# A nanobody against the small subunit of replication protein A

The surface this nanobody covered was a patch of strands and adjoining loops, where hydrophobic side chains lay among charged ones. It belongs to the 14 kDa subunit of replication protein A from Wickerhamomyces.

Target sequence: MADSTPRIDGSLLEQYKNRTVRVIGKVEQIDGSNLKLYTPSDNSNNLSITVSTTPDLEFQQGIWYEIIGRVLDNLTLRAIDIQNFGENINEKAVAGLVKYSNKSSEIFYE

Starting nanobody: QVQLQESGGGLVQAGGSLRLSCAASGSLLSLDIAGWYRQAPGKQREFVAISVDDILRYAGSVKGRFTISRDNAKNTVYLQMNSLEPEDTAVYYCNVFKGDGDYWGQGTQVTVSA

Backbone model:
Amino acid sequence: MADSTPRIDGSLLEQYKNRTVRVIGKVEQIDGSNLKLYTPSDNSNNLSITVSTTPDLEFQQGIWYEIIGRVLDNLTLRAIDIQNFGENINEKAVAGLVKYSNKSSEIFYE
Amino acid sequence: QVQLQESGGGLVQAGGSLRLSCAASGSLLSLDIAGWYRQAPGKQREFVAISVDDILRYAGSVKGRFTISRDNAKNTVYLQMNSLEPEDTAVYYCNVFKGDGDYWGQGTQVTVSA
Repeated sequence: MADSTPRIDGSLLEQYKNRTVRVIGKVEQIDGSNLKLYTPSDNSNNLSITVSTTPDLEFQQGIWYEIIGRVLDNLTLRAIDIQNFGENINEKAVAGLVKYSNKSSEIFYE
Repeated sequence: QVQLQESGGGLVQAGGSLRLSCAASGSLLSLDIAGWYRQAPGKQREFVAISVDDILRYAGSVKGRFTISRDNAKNTVYLQMNSLEPEDTAVYYCNVFKGDGDYWGQGTQVTVSA
């Protein structure tokens, strides 16, 4: 199973510069075309990241999304597409999913 | 400095087709995230289509009728518009996002007559 769009958390952004990735997080703040996204991590490196977006992508504060985006050189995530996961997401489950996806990616792809 | 130049706009009857082109020049050596937006008189600019890697996304109102494509060797992005309707009348803008830069063309007018 090949996956050219790996799922990462905010702590991995620097390793994925200029790549298209998937990030699961909760919108903490919306400021014009930028937003702050909380990204859980299993290793207690929970990080909030900046997402650059466009008006056609509808974000709501307090809502969880999976964002497909491009990691920019300034470590902002430029949103390309989103899926709304709603308000009721178990963040420990999200952290585990990201951790498992990274380990599975290493095992399955190389 | 990056410059984006749209072309291919014009007047067309409903049901017709047009192909828009957007050529990038200057310091932009490759397209990255490329897309098309449009603005009808008195309305906000709205999303039409975006292309990055193998991902293509379209506004619901144009899905199935419009196709974005690109030629990276020519640094050009295209919008093939089929089954045009009068509601598609707008100025169409090319957009390229690369690195930290967000670049826009000057726009090309598309007018669809009944």

Numbering runs sequentially along each chain and follows no antibody scheme. The target's strands presented I68, L72 and I80, along with T20, the basic R70 and R78, and the acidic D81. Its loops added D56, L57 and D73.

Every structure and effect reported here was computed from a model of the interface, and none was measured. Each mutant was built on, and compared with, the best design up to that point, called the working design.

1. R57I changed a CDR2 arginine that formed a salt bridge with target D56, lay against target L57 and D81, and hydrogen bonded to the backbone of target I80. The prediction flagged it as probably looser than the working design. The mutant could not be placed on the target with confidence. Isoleucine has neither a charge nor a side-chain hydrogen bond donor, which likely left it a poor match for this acidic spot.

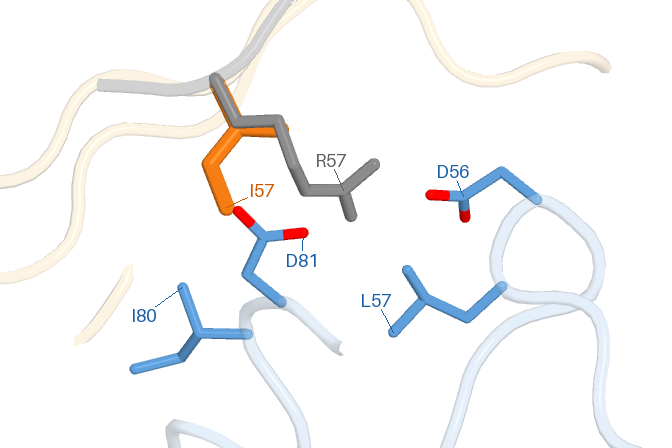
R57I laid onto the earlier pose near target D56, L57, I80 and D81, with the old side chain gray, the new one orange and target residues blue. Here and below, any dashes link polar atoms that lie close in one sampled model; only those that persist from model to model count as bonds in the text.

2. R57N put a small polar residue in place of the same arginine, the partner of target D56 and I80. With it applied, predicted binding was reduced. Again no reliable pose emerged. Asparagine can donate hydrogen bonds but is short and neutral, so polarity alone apparently could not replace arginine's reach and charge.

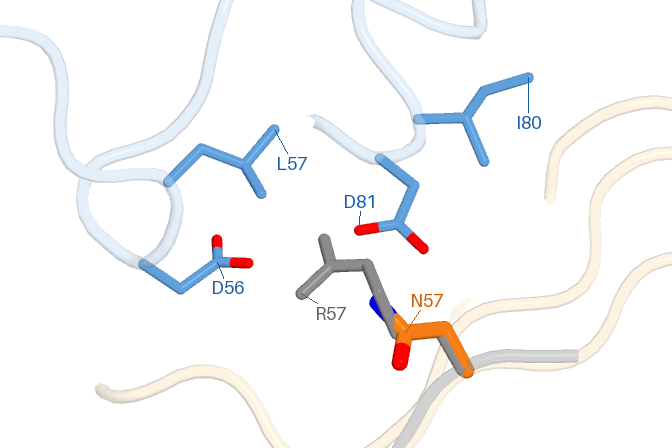
R57N laid onto the earlier pose, with target D56, L57, I80 and D81.

3. F97I altered a CDR3 phenylalanine that rested on target L72 and R78. The mutant's computed affinity was similar to the working design's, and the mutation was not kept. Isoleucine held on to R78 but no longer reached L72. A smaller hydrophobic group seemed sufficient here, at least in the starting design.

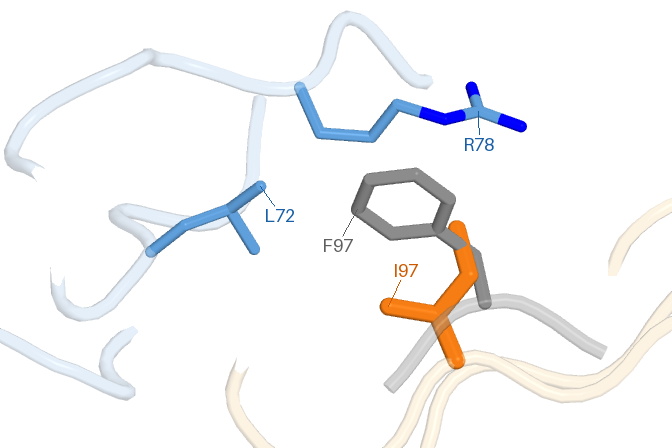
F97I with target L72 and R78.

4. D32L removed a CDR1 aspartate that formed a salt bridge with target R70. It came out as probably tighter in the model, and became the working design. The leucine made no lasting contact with the target, but the backbone of binder L31 gained a hydrogen bond to R70. The loop may have settled differently, holding the arginine through its main chain instead.

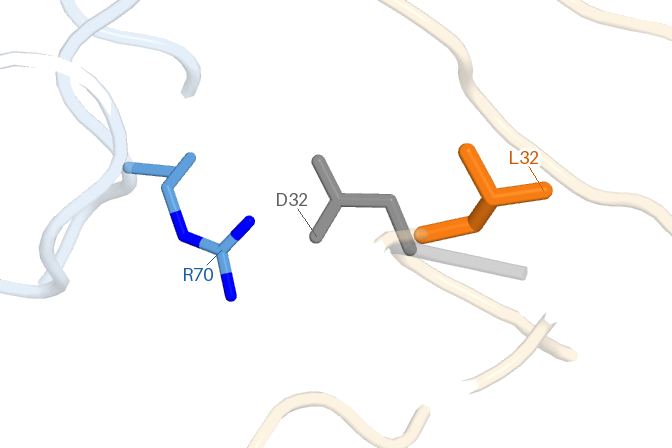
D32L beside target R70.

5. A34V enlarged a CDR1 alanine that had no consistent contact with the target. With valine there, binding was predicted to be maintained, and the working design stayed as it was. The valine did not engage the target either, so its extra bulk probably had little bearing on the interface.

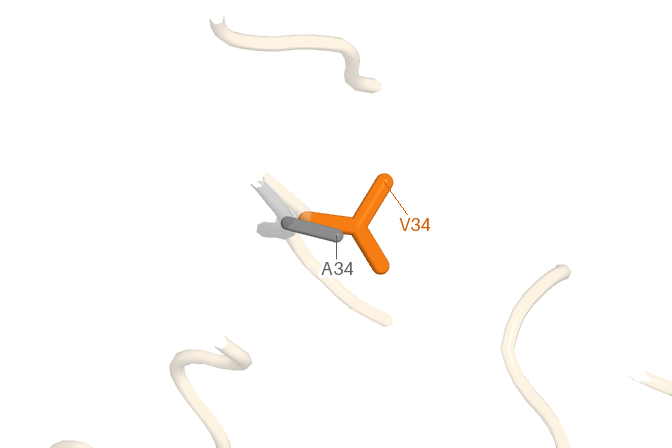
A34V, with no target residue near enough to be drawn.

6. L32D and G101V together restored the CDR1 aspartate and replaced a CDR3 glycine. Neither outgoing residue had been in regular contact with the target. Predicted affinity was far higher, and this mutant became the working design. Binder D32 regained its salt bridge with target R70, while V101 made no steady contact. Binder I50 now met target I80, and binder D100 lay against target L72 and hydrogen bonded to the backbone of target D73. Binder L31, I33 and D53 lost their respective contacts with target R70, R78 and T20. Because this mutant differed from the starting sequence only by G101V, the valine was the likely source of the gain. It may have restricted a flexible loop and so positioned D100.

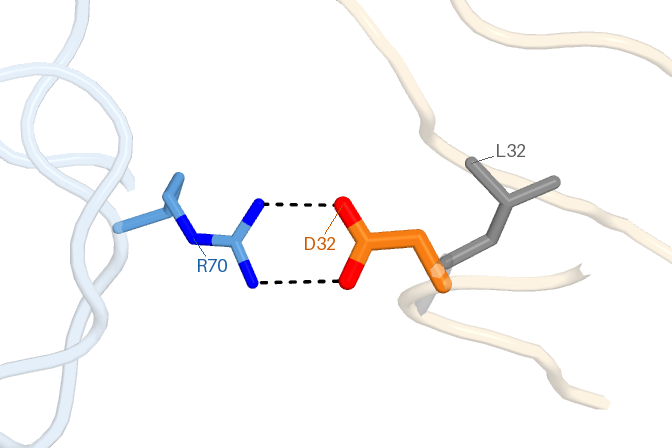
L32D beside target R70, with the old binder laid onto the new pose.

7. D32P replaced the restored aspartate, the salt bridge partner of target R70. The prediction marked it as probably far looser than the working design, and gave no dependable pose. Leucine had been tolerated here without that bridge, so the lost charge was an unlikely sole cause. Proline constrains the backbone and lacks an amide hydrogen, and it may have distorted CDR1.

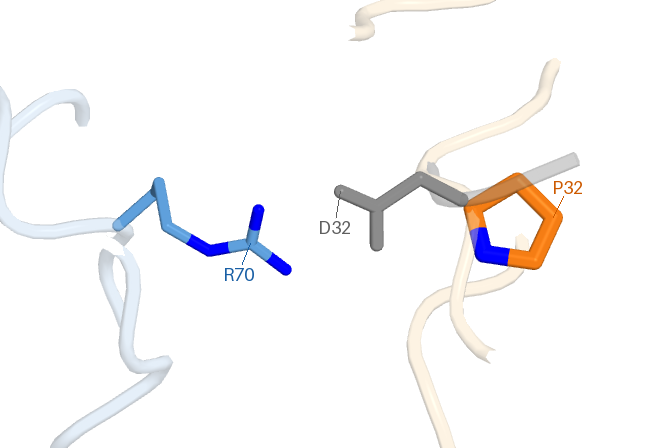
D32P laid onto the earlier pose beside target R70.

8. D100Y changed the CDR3 aspartate that touched target L72 and bonded to the backbone of target D73, close to that residue's own negative charge. With tyrosine in its place, modelled binding was greatly reduced. The ring lay against target N74 instead, and binder D53 picked up a salt bridge with target R70. The compact aspartate's fit and hydrogen bond were probably worth more than any relief from charge repulsion.

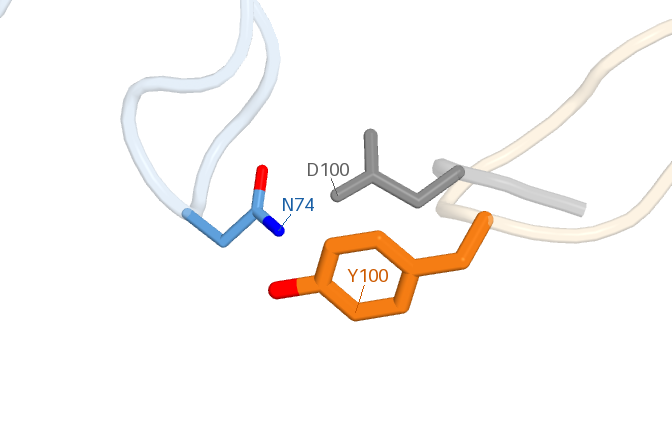
D100Y near target N74, with the old binder laid onto the new pose.

9. V52T swapped a CDR2 valine that sat against target I80 for a residue of nearly the same shape. Expected affinity was lower than the working design's. The threonine still touched I80, which pointed to chemistry as the cause: a hydroxyl pressed against a hydrophobic side chain gives up water without gaining a partner.

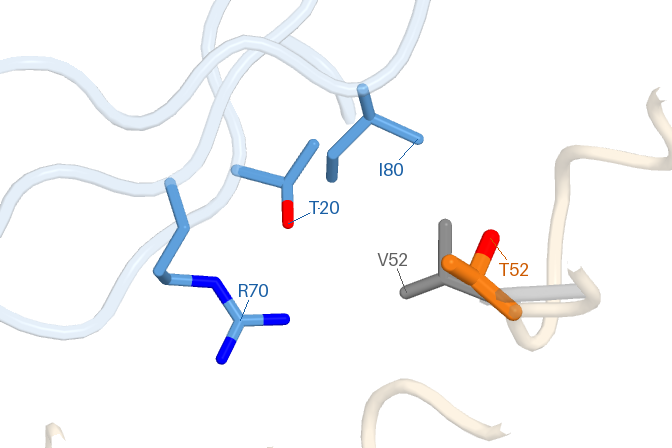
V52T among target T20, R70 and I80.

10. I33F and R57I were made together. Binder I33, in CDR1, had leaned on target R70 and I80, and binder R57 by now formed salt bridges with both target D56 and D81. The pair was flagged as probably far looser, with no trustworthy pose in the prediction. R57I had already been unfavorable alone. The larger ring at position 33 may have added crowding, but its share could not be separated.

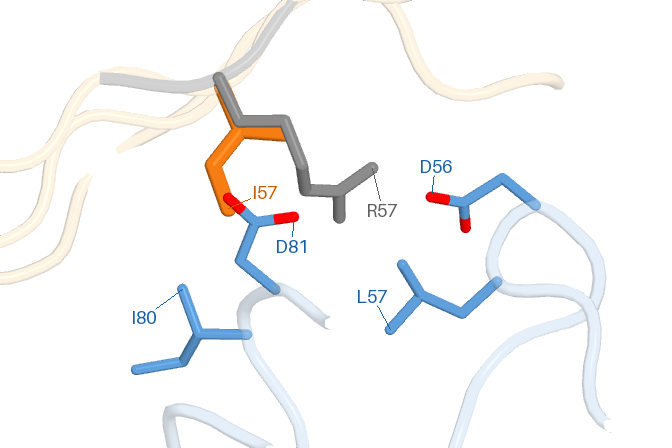
R57I laid onto the earlier pose, with target D56, L57, I80 and D81.

11. R57L and F97Y changed both the arginine that bridged target D56 and D81 and the phenylalanine that covered target L72 and R78. With both applied, predicted binding fell sharply. The nanobody took a different pose, with its L57 against target F85 and I89. Its Y97 touched target R7 and R22 and hydrogen bonded to the backbone of target T5 and R7. Losing the arginine plausibly unseated the original pose, though neither mutation was tried alone.

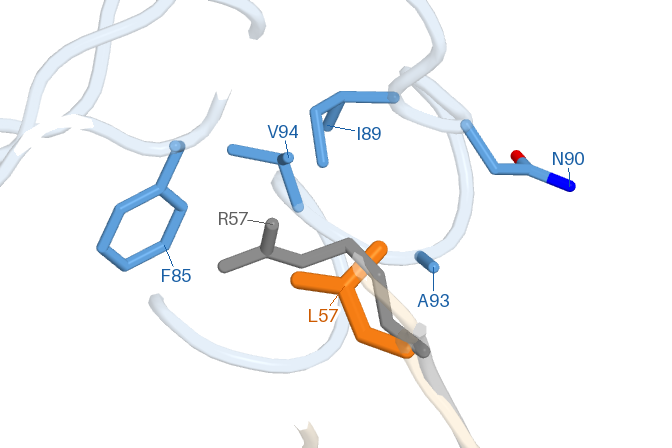
R57L near target F85, I89, N90, A93 and V94, with the old binder laid onto the new pose.

12. I33N made a polar residue of the isoleucine that lay across target R70 and I80. Computed affinity was far lower than the working design's. The asparagine hydrogen bonded to R70 but left I80, and binder D53 gained a hydrogen bond to target T20 and a salt bridge with R70. Meanwhile binder D32 lost its bridge to R70, and binder F97 and D100 both came away from target L72. The new polar bonds apparently could not repay the lost hydrophobic packing.

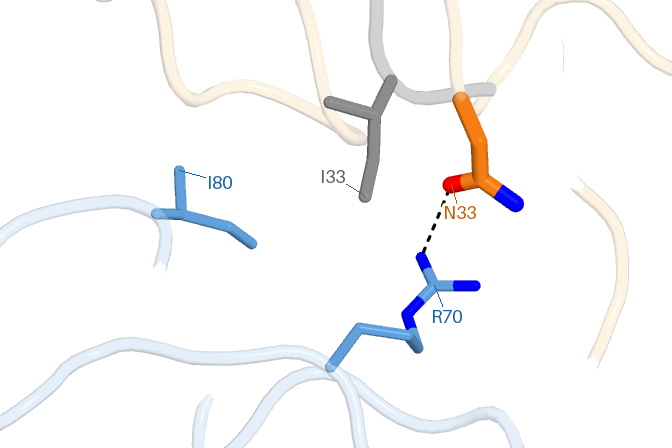
I33N with target R70 and I80.

13. I55V trimmed a CDR2 isoleucine that touched target I68. It was probably indistinguishable from the working design in predicted binding, and was not carried forward. Valine still reached I68, which suggested that the missing carbon had contributed little.

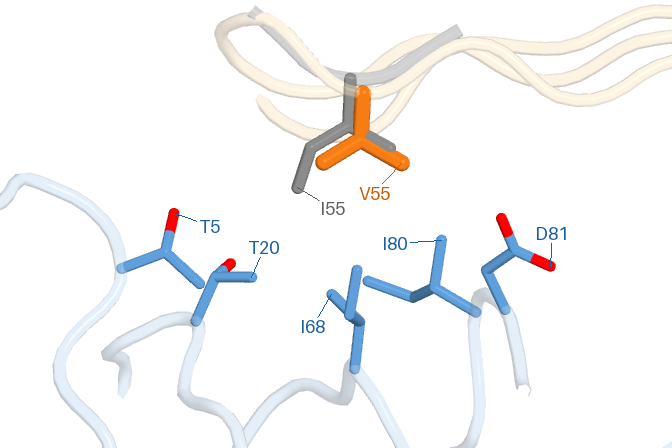
I55V among target T5, T20, I68, I80 and D81.

14. I55V and D102E combined that same trim beside target I68 with a lengthening of the CDR3 aspartate that formed a salt bridge with target R78. With the two applied, binding was predicted to be much reduced, and the pose became uncertain. Since I55V alone had been neutral, suspicion fell on D102E or on the combination. Glutamate keeps the charge, but its extra length may have spoiled the geometry of the bridge.

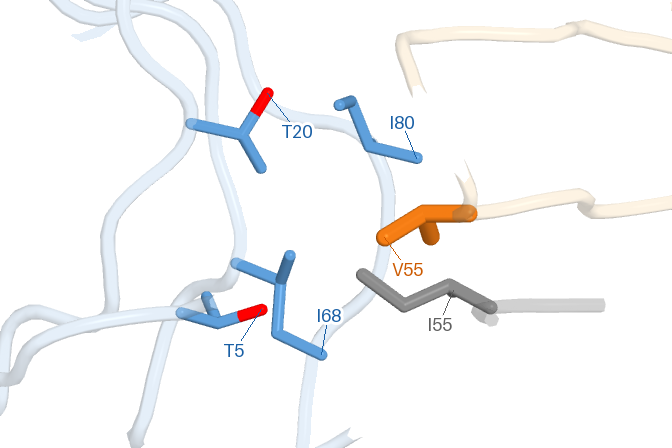
I55V with target T5, T20, I68 and I80.

15. F97Q placed a polar amide where the phenylalanine had rested on target L72 and R78. Modelled affinity was far lower, and no convincing pose was found. Isoleucine had been accepted here in the starting design, so the position appeared to need hydrophobic character more than an aromatic ring.

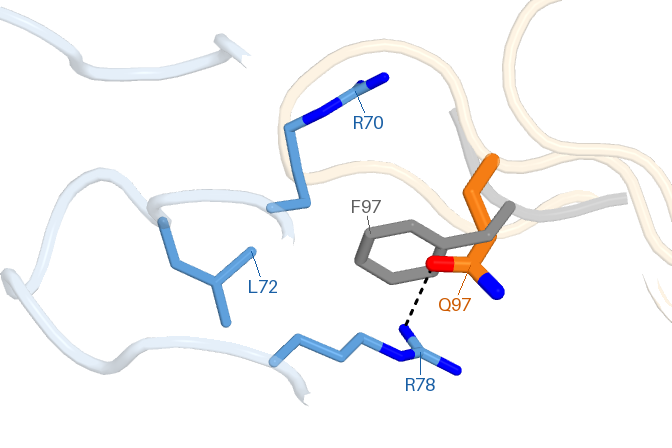
F97Q with target R70, L72 and R78.

16. L31D put an acid in place of a CDR1 leucine that had no stable target contact. The prediction flagged it as probably tighter, and it became the working design. The backbone of D31 hydrogen bonded to target R70, while binder D32 lost its salt bridge with that arginine. The same exchange had accompanied the predicted gain from D32L, hinting that a main-chain bond suited R70. The added negative charge may also have helped, although it formed no salt bridge of its own.

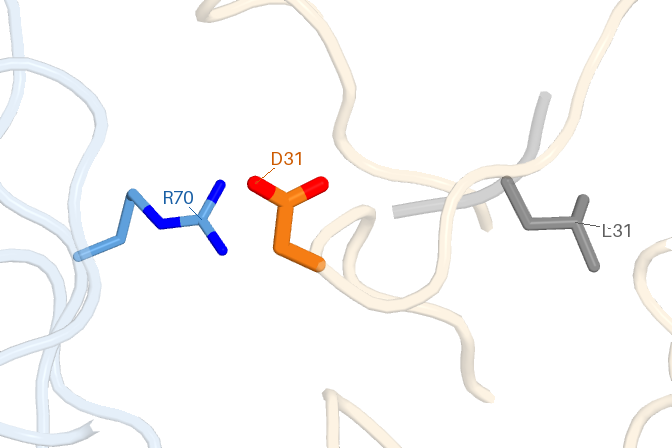
L31D beside target R70, with the old binder laid onto the new pose.

That last mutant was the best design overall, and it differed from the start only by L31D and G101V. Its predicted binding was far better than the starting nanobody's, with moderate confidence in the modelled interface.

Final nanobody: QVQLQESGGGLVQAGGSLRLSCAASGSLLSDDIAGWYRQAPGKQREFVAISVDDILRYAGSVKGRFTISRDNAKNTVYLQMNSLEPEDTAVYYCNVFKGDVDYWGQGTQVTVSA

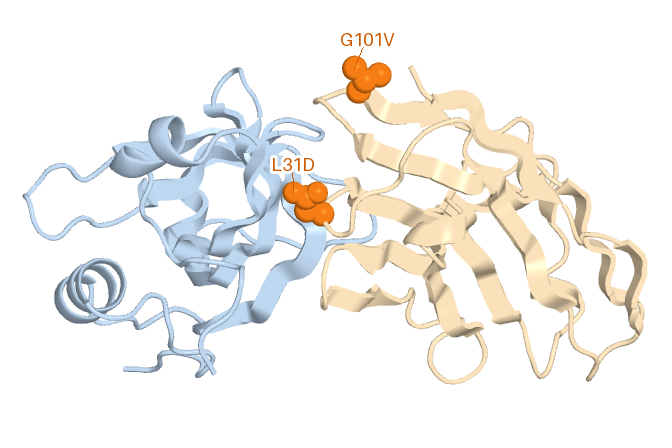
The whole final complex, with the target pale blue, the binder pale orange and the side chains that differ from the start shown as orange spheres.

For this target, the predictions favored a hydrophobic center with well-placed charges around it. Target I80 was covered by binder I33, I50 and V52, target I68 by isoleucine or valine at binder position 55, and target L72 and R78 by binder F97, where isoleucine had also served. The acidic target pair D56 and D81 called for the long, positive side chain of binder R57, with framework F47 also resting on D56. The favored designs kept short aspartates at binder positions 100 and 102, facing the backbone of target D73 and the charge of target R78. Target R70 seemed best met by the backbone of binder position 31, with aspartate there, and valine at position 101 appeared to help without engaging the target itself.

The predictions argued against replacing binder R57, putting polar residues at positions 33, 52 or 97, or introducing proline at 32 or tyrosine at 100. They probably also disfavored lengthening the acid at 102.